Mutating a minibinder against NusB

The target is transcription antitermination protein NusB: MNHLQDTTIKSPSPPFAGKRRARVLAVQCLYNIALTPENVKPANHIIADILAYGANASEELDQQYFLSLIKSAYSNISSLHKNLQKYLANGWKVGRLPEPIQAILVLAAYELIYNFEVPVRILINEYIEITKIFNHPGEAGFVNSILDKISKEFSREQ

Starting binder: DLDFDFDDNDEDFERFIRRLARAMRRFNRKFGGFGDDDDFEEYFDGMRRLERMIKRARRNGLFKNPRRRRRLQRLMQKFMGFSPEFLEFLFFVL

The predicted pose of the binder on its target:
Amino acid sequence: MNHLQDTTIKSPSPPFAGKRRARVLAVQCLYNIALTPENVKPANHIIADILAYGANASEELDQQYFLSLIKSAYSNISSLHKNLQKYLANGWKVGRLPEPIQAILVLAAYELIYNFEVPVRILINEYIEITKIFNHPGEAGFVNSILDKISKEFSREQ
Amino acid sequence: DLDFDFDDNDEDFERFIRRLARAMRRFNRKFGGFGDDDDFEEYFDGMRRLERMIKRARRNGLFKNPRRRRRLQRLMQKFMGFSPEFLEFLFFVL
């Protein structure tokens, strides 16, 4: 049962704060990969360099969560893009979206489908807050509508 | 007809920066008052065009120099509204 001692804010524990930083770093990592041609730097080198930067910038960073998240999402990125396509309206293609939005949707879709340790509402809120940090605030509604559809399709809510 | 790998020559970089700055100014004039109710299609298409320009320039080696990367960061911050924290990682955590 949830504790209701602080109903105004449900702050994550220190492990969840480290996971928030890992998600932010993973979005940054996918965006960097998308804008870096393979012949300039391969994705696995970008992942290693961004981990090193993130670890130096924040002691709270959950490094294993970052690595697990980015490697799994990237290895499945074509499938995740294809799945996301179902939720875009009116002939939109995932590749037409700005790269930060694509990265947020890929990572969020991955976690909604495969991460049963985190409640759906927490995952959606995490990625909506990440969207607000990195993008125009209006884009958060666009992201929220897609993530809501994904969560309902995969029947994760109990 | 210039070599695309001009680490010692600023001519290709200065041409790119002028083109990018013009494209960003045009984008900002059209979308500078962009609100929640505006047409996301044109906004997203404009963002994608700018991203393609940057990716091509990186492929051609124009951003190996940290000073050049910093100029790009300042332009993107000025015209595209991304946070400085996000832009710091775009090309330079490498």

All structures and binding effects here come from computation, and none has been measured.

Round 1. R58S/F89Y. Binder R58, in helix 2, rests against target T36. F89, in helix 4, packs against target Q28 and Y53, and its backbone hydrogen-bonds to N32. Model output for the pair: greatly impaired binding to the target. No reliable bound structure emerges. The added hydroxyl may crowd position 89, or serine may be too short to reach T36. The starting design remains the current lead.

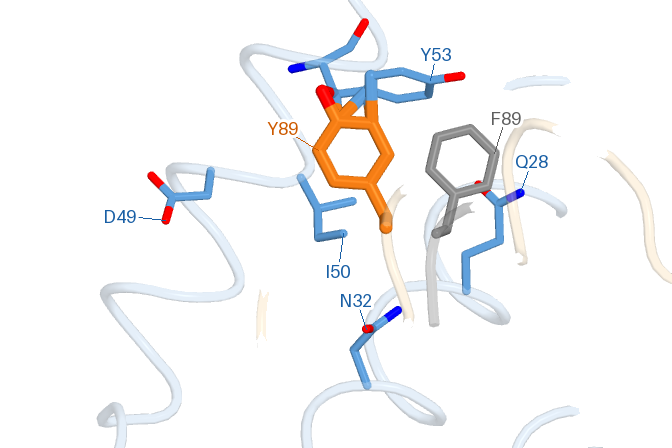
F89Y near target Q28, N32 and Y53, with the old side chain gray, the new one orange and target residues blue. Dashes in these pictures mark polar contacts in a single prediction; the text goes by what most predictions agree on, which may be fewer bonds.

Round 2. F44L/L90G. F44, in helix 2, sits among target W92, L97, P98, E139 and F142. L90, in helix 4, lies against target Y31, with a backbone hydrogen bond to N32. The likely effect is that binding gets weaker. The variant's placement is uncertain. Both mutations remove hydrophobic surface from the interface, so either could be responsible, and neither is kept.

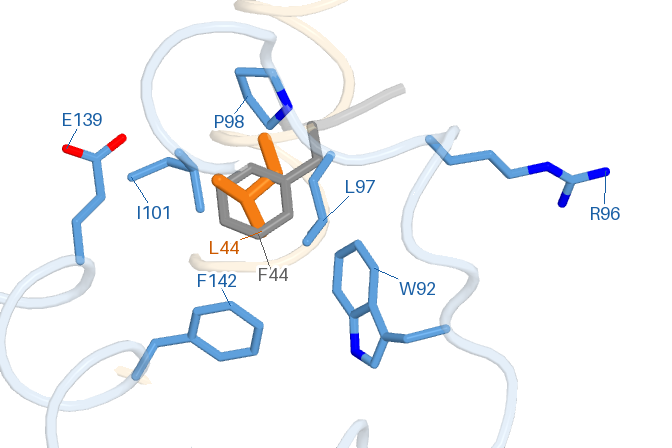
F44L with target W92, L97, P98 and F142.

Round 3. R48E/E85Q. R48, in helix 2, runs along target R96 to E99, forming a salt bridge with E99 and a hydrogen bond to the G95 backbone. E85, in helix 4, only grazes target Q28. Predicted effect on affinity: strongly detrimental. The complex cannot be modelled with confidence. Charge reversal is the likelier cause, since it would put another acid beside target E99, already close to binder E51. The current lead stands.

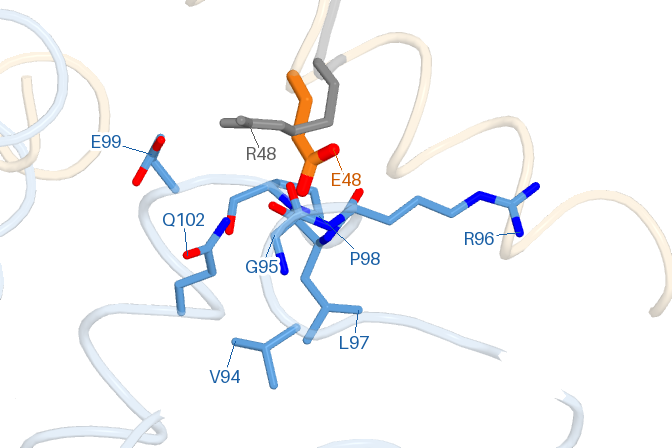
R48E overlaid on the earlier design's pose, beside target G95, R96 and E99.

Round 4. F86W/L94F. F86, in helix 4, contacts target Y31, P100 and F134, while the terminal L94 brushes N32, K41, I46 and D49. Of the current lead and this variant, neither is predicted to bind better. W86 retains target Y31 and F134, trading P100 for V27, Q28 and I133. F94 just reaches target T36, and binder V93 gains a backbone hydrogen bond to K41. The larger rings seem to rearrange contacts without net benefit, and are not kept.

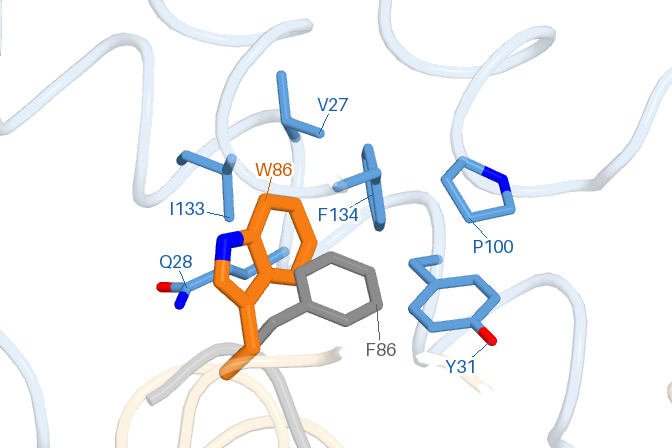
F86W among target V27, Q28, Y31, I133 and F134.

Round 5. F34L/E85K. Loop residue F34 leans on target H136, and E85 has its marginal contact with target Q28. Model output: essentially unaltered binding to the target. L34 hardly reaches H136, and K85 finds no lasting partner. Tolerance of a lost ring and a reversed charge suggests that both side chains are peripheral here. The current lead is unchanged.

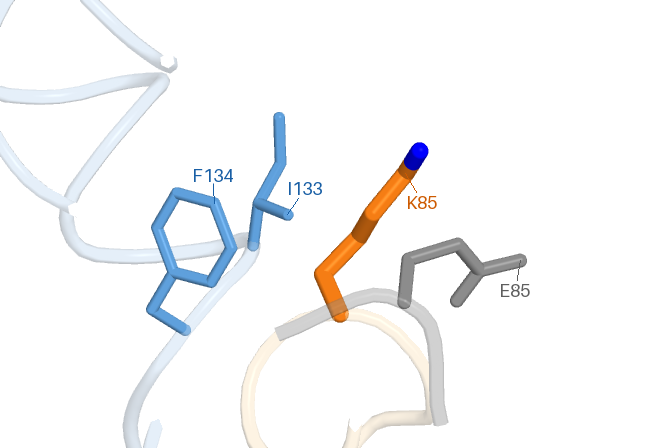
E85K near target I133 and F134.

Round 6. F44P/R59K. Both lie in helix 2, with F44 in the target's hydrophobic patch around W92 and F142, and R59 against target P37. The likely effect is that binding gets much weaker. No dependable pose is found. R59K is conservative, whereas proline removes the ring and a backbone hydrogen-bond donor that the helix uses. Suspicion therefore falls on F44P, in line with round 2, though neither round isolates position 44. The pair is dropped.

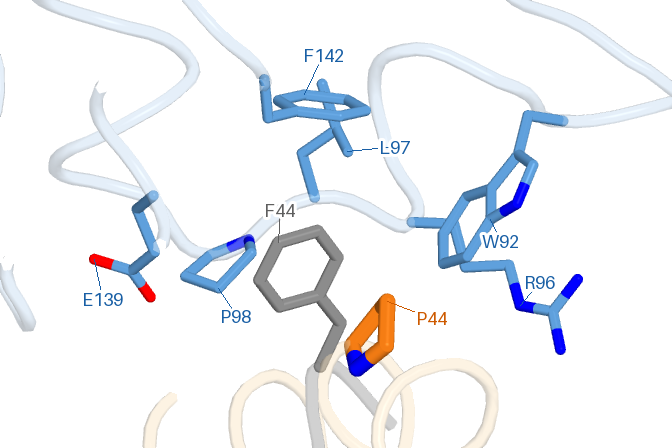
F44P overlaid on the earlier design's pose, facing target W92, L97, P98 and F142.

Round 7. F40S/F91W. F40, in helix 2, covers target G138 and E139, and F91, in helix 4, meets target L35. Expected effect on affinity: severely detrimental. The model gives no trustworthy complex. A ring can lie close over a glycine, and serine probably leaves that surface bare, but tryptophan could also be too bulky beside L35. Both mutations are discarded.

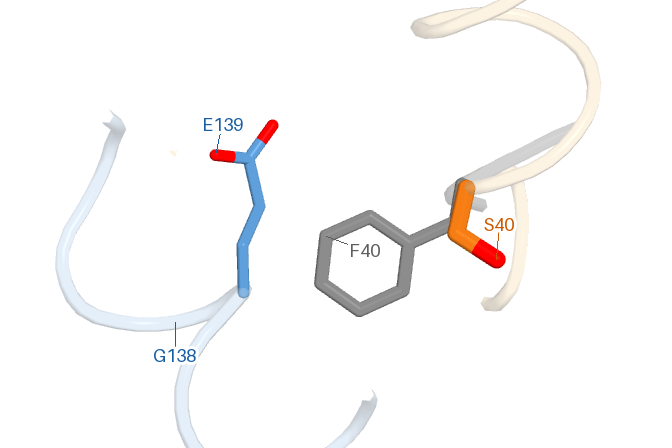
F40S overlaid on the earlier design's pose, next to target G138 and E139.

Round 8. F82Y/V93S. Loop residue F82 skims target F134 and N135, and V93, in the binder's tail, packs against target I50. Between the current lead and the variant, the better predicted binder is the current lead, which stays. The variant has no well-defined pose. Both mutations bring a hydroxyl near nonpolar target side chains, which may be unfavorable, but their effects cannot be separated.

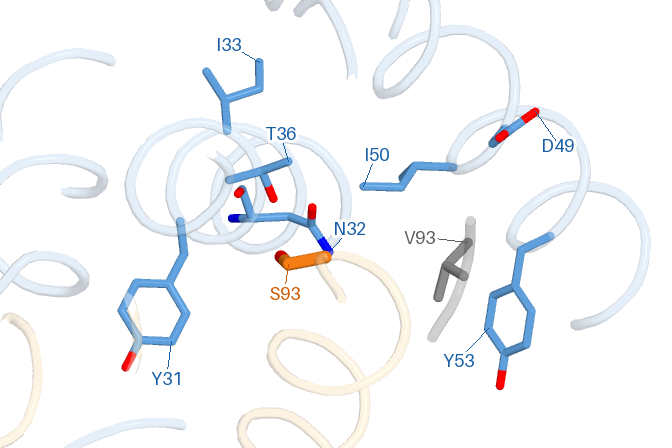
V93S overlaid on the earlier design's pose, near target D49, I50 and Y53.

Round 9. G35R. This loop glycine has no persistent contact with the target. Model output for G35R: binding to the target is about the same. The arginine finds no partner either, although binder V93 now touches target D49. Position 35 probably faces solvent, and the mutation is not carried forward.

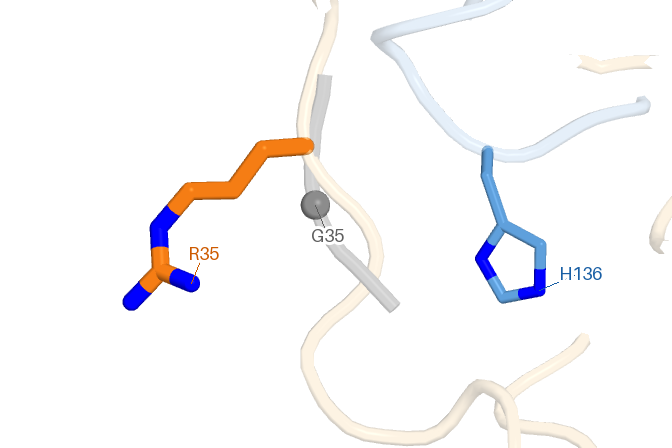
G35R in the vicinity of target H136.

Round 10. F89G. The F89 ring sits against target Q28 and Y53, with its backbone bonded to N32. The likely effect of F89G is that binding gets much stronger. G89 keeps the N32 hydrogen bond. The backbones of binder E85 and F86 gain hydrogen bonds to target Y31, and F92 moves onto Q28, while the contacts of R48 with target P98 and L90 with Y31 are lost. The ring apparently kept helix 4 from settling against the target, which would also fit the result with tyrosine in round 1. This variant becomes the current lead.

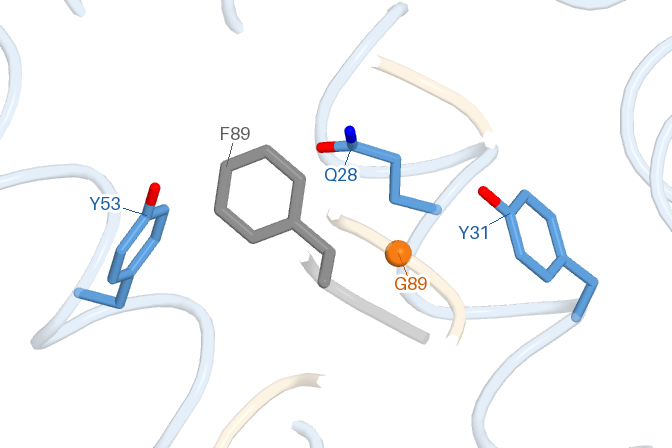
F89G with target Q28, Y31 and Y53.

Round 11. F40N/E88S. In the current lead, F40 lies on target G138 and F142. E88, in helix 4, hydrogen-bonds to target Q28 and Y53 and packs against the latter. Predicted effect on affinity: strongly detrimental. N40 leaves both partners and only grazes target W92, and S88 retains just the Y53 hydrogen bond. Binder F92 loses Q28, although R48 and L90 recover their earlier contacts. As in round 7, a small polar residue at 40 may be costly, though S88 could contribute. Neither is kept.

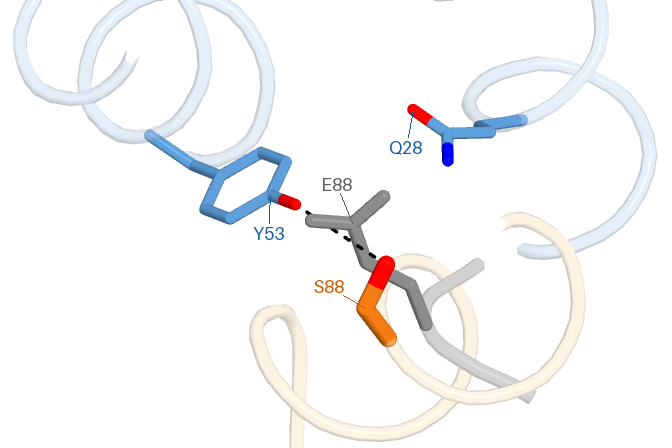
E88S beside target Q28 and Y53.

Round 12. F34V/E88R. F34 now has no stable target contact, while E88 bonds to target Q28 and Y53. Neither the current lead nor the variant comes out as the better predicted binder. V34 also stays clear of the target. R88 loses the Q28 bond but still hydrogen-bonds to Y53 and packs against it, suggesting that reach matters more than charge here. The current lead is retained.

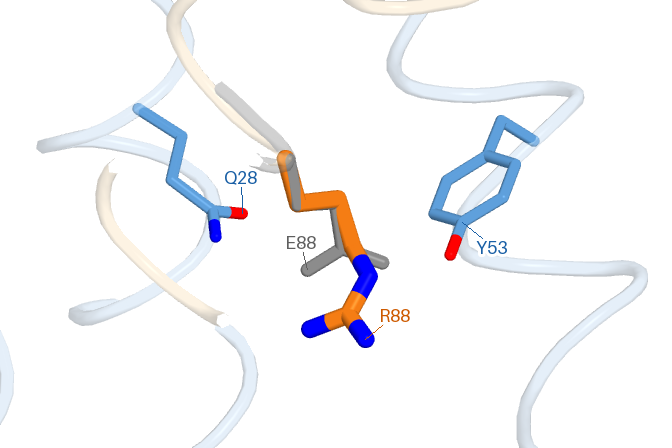
E88R beside target Q28 and Y53.

Round 13. D36E/R59G. Loop residue D36 makes no regular contact with the target, and R59, in helix 2, rests on target P37. Model output: improved binding to the target. E36 remains unengaged, G59 lightly touches target P37 and V40, and binder R58 gains contact with P37. Removing one arginine may let its neighbor settle, but the contacts explain little and neither mutation is tested alone. Both enter the current lead.

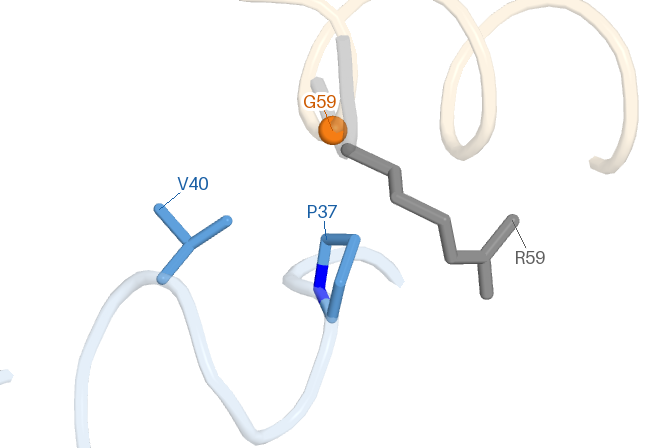
R59G near target P37 and V40.

Round 14. F40Y/F86K. F40 sits on target G138. F86 packs against target Y31 and P100, with a backbone hydrogen bond to Y31. The likely effect is that binding gets stronger. Y40 hydrogen-bonds to the G138 backbone and packs against F142. K86 keeps the Y31 bond and P100 contact, lies along F134, bonds to its backbone and forms a salt bridge with E139. Nearby, binder F34 reaches target G138, Y43 hydrogen-bonds to E139, and F44 exchanges E139 for I101. Both new residues combine packing with a polar tip, so either could account for the gain. Both join the current lead.

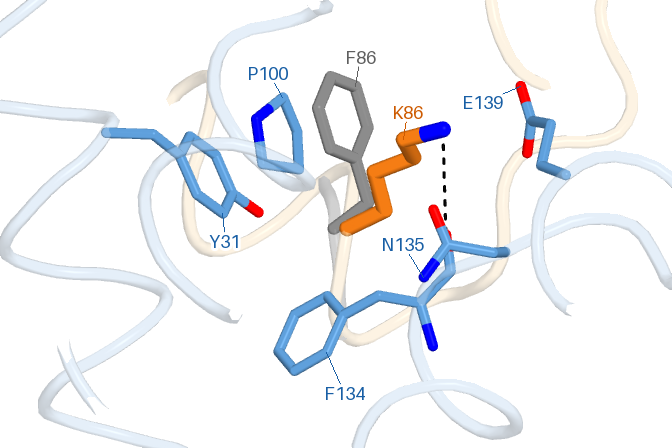
F86K among target Y31, P100, F134 and E139.

Round 15. R48K. R48 lies along target R96, L97 and E99, with a hydrogen bond to the G95 backbone and a salt bridge to E99. Effect on affinity: none expected. K48 preserves the salt bridge and the packing on R96 and L97, and bonds to the L97 backbone instead of G95. Together with round 3, this suggests that positive charge is what counts. The current lead keeps arginine.

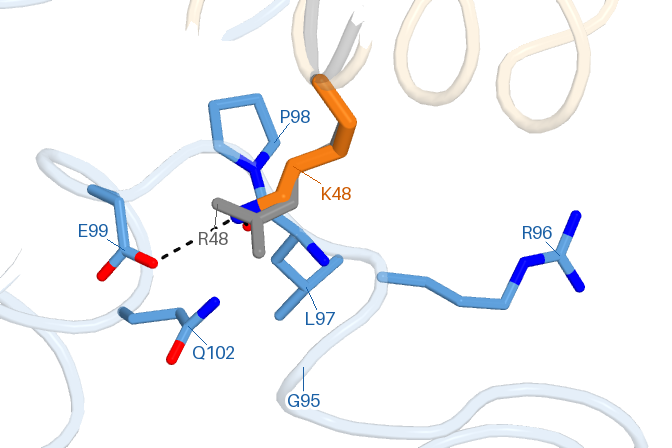
R48K along target G95, R96, L97 and E99.

The best design overall is the round 14 variant, carrying D36E/F40Y/R59G/F86K/F89G. It has a confidently modelled interface and is predicted to bind far better than the start.

Final binder: DLDFDFDDNDEDFERFIRRLARAMRRFNRKFGGFGEDDDYEEYFDGMRRLERMIKRARGNGLFKNPRRRRRLQRLMQKFMGFSPEKLEGLFFVL

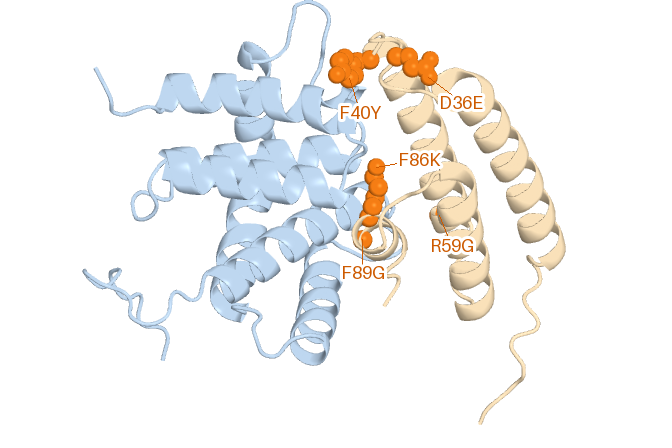
The final complex, with the target pale blue, the binder pale orange and side chains that differ from the start as orange spheres.

On helix 2, the predictions favor an aromatic ring at binder position 40 over target G138 and F142, phenylalanine at 44 in the patch formed by W92, L97, P98 and I101, and arginine or lysine at 48 facing E99. Binder E41 and D45 pair with target R96, Y43 with E139, and E51 and K55 lie against L35, though these positions are untested. Binder R58 covers target T36 and P37, and its neighbor at 59 needs no side chain.

On helix 4, the clearest preference is glycine at 89, which seems to let the backbone approach target Y31 and N32. Position 86 accepts an aromatic ring, but the best design has lysine reaching target E139. A long polar side chain of either charge suits 88 beside target Y53, and hydrophobic L90 and F92 cover target Y31, L25 and I50. Positions 34 and 35 appear permissive.

The predictions argue against a ring at 89 and, less firmly because these mutations come in pairs, against small polar residues at 40, leucine or proline at 44, an acid at 48, and loss of hydrophobic side chains at 90 or 93.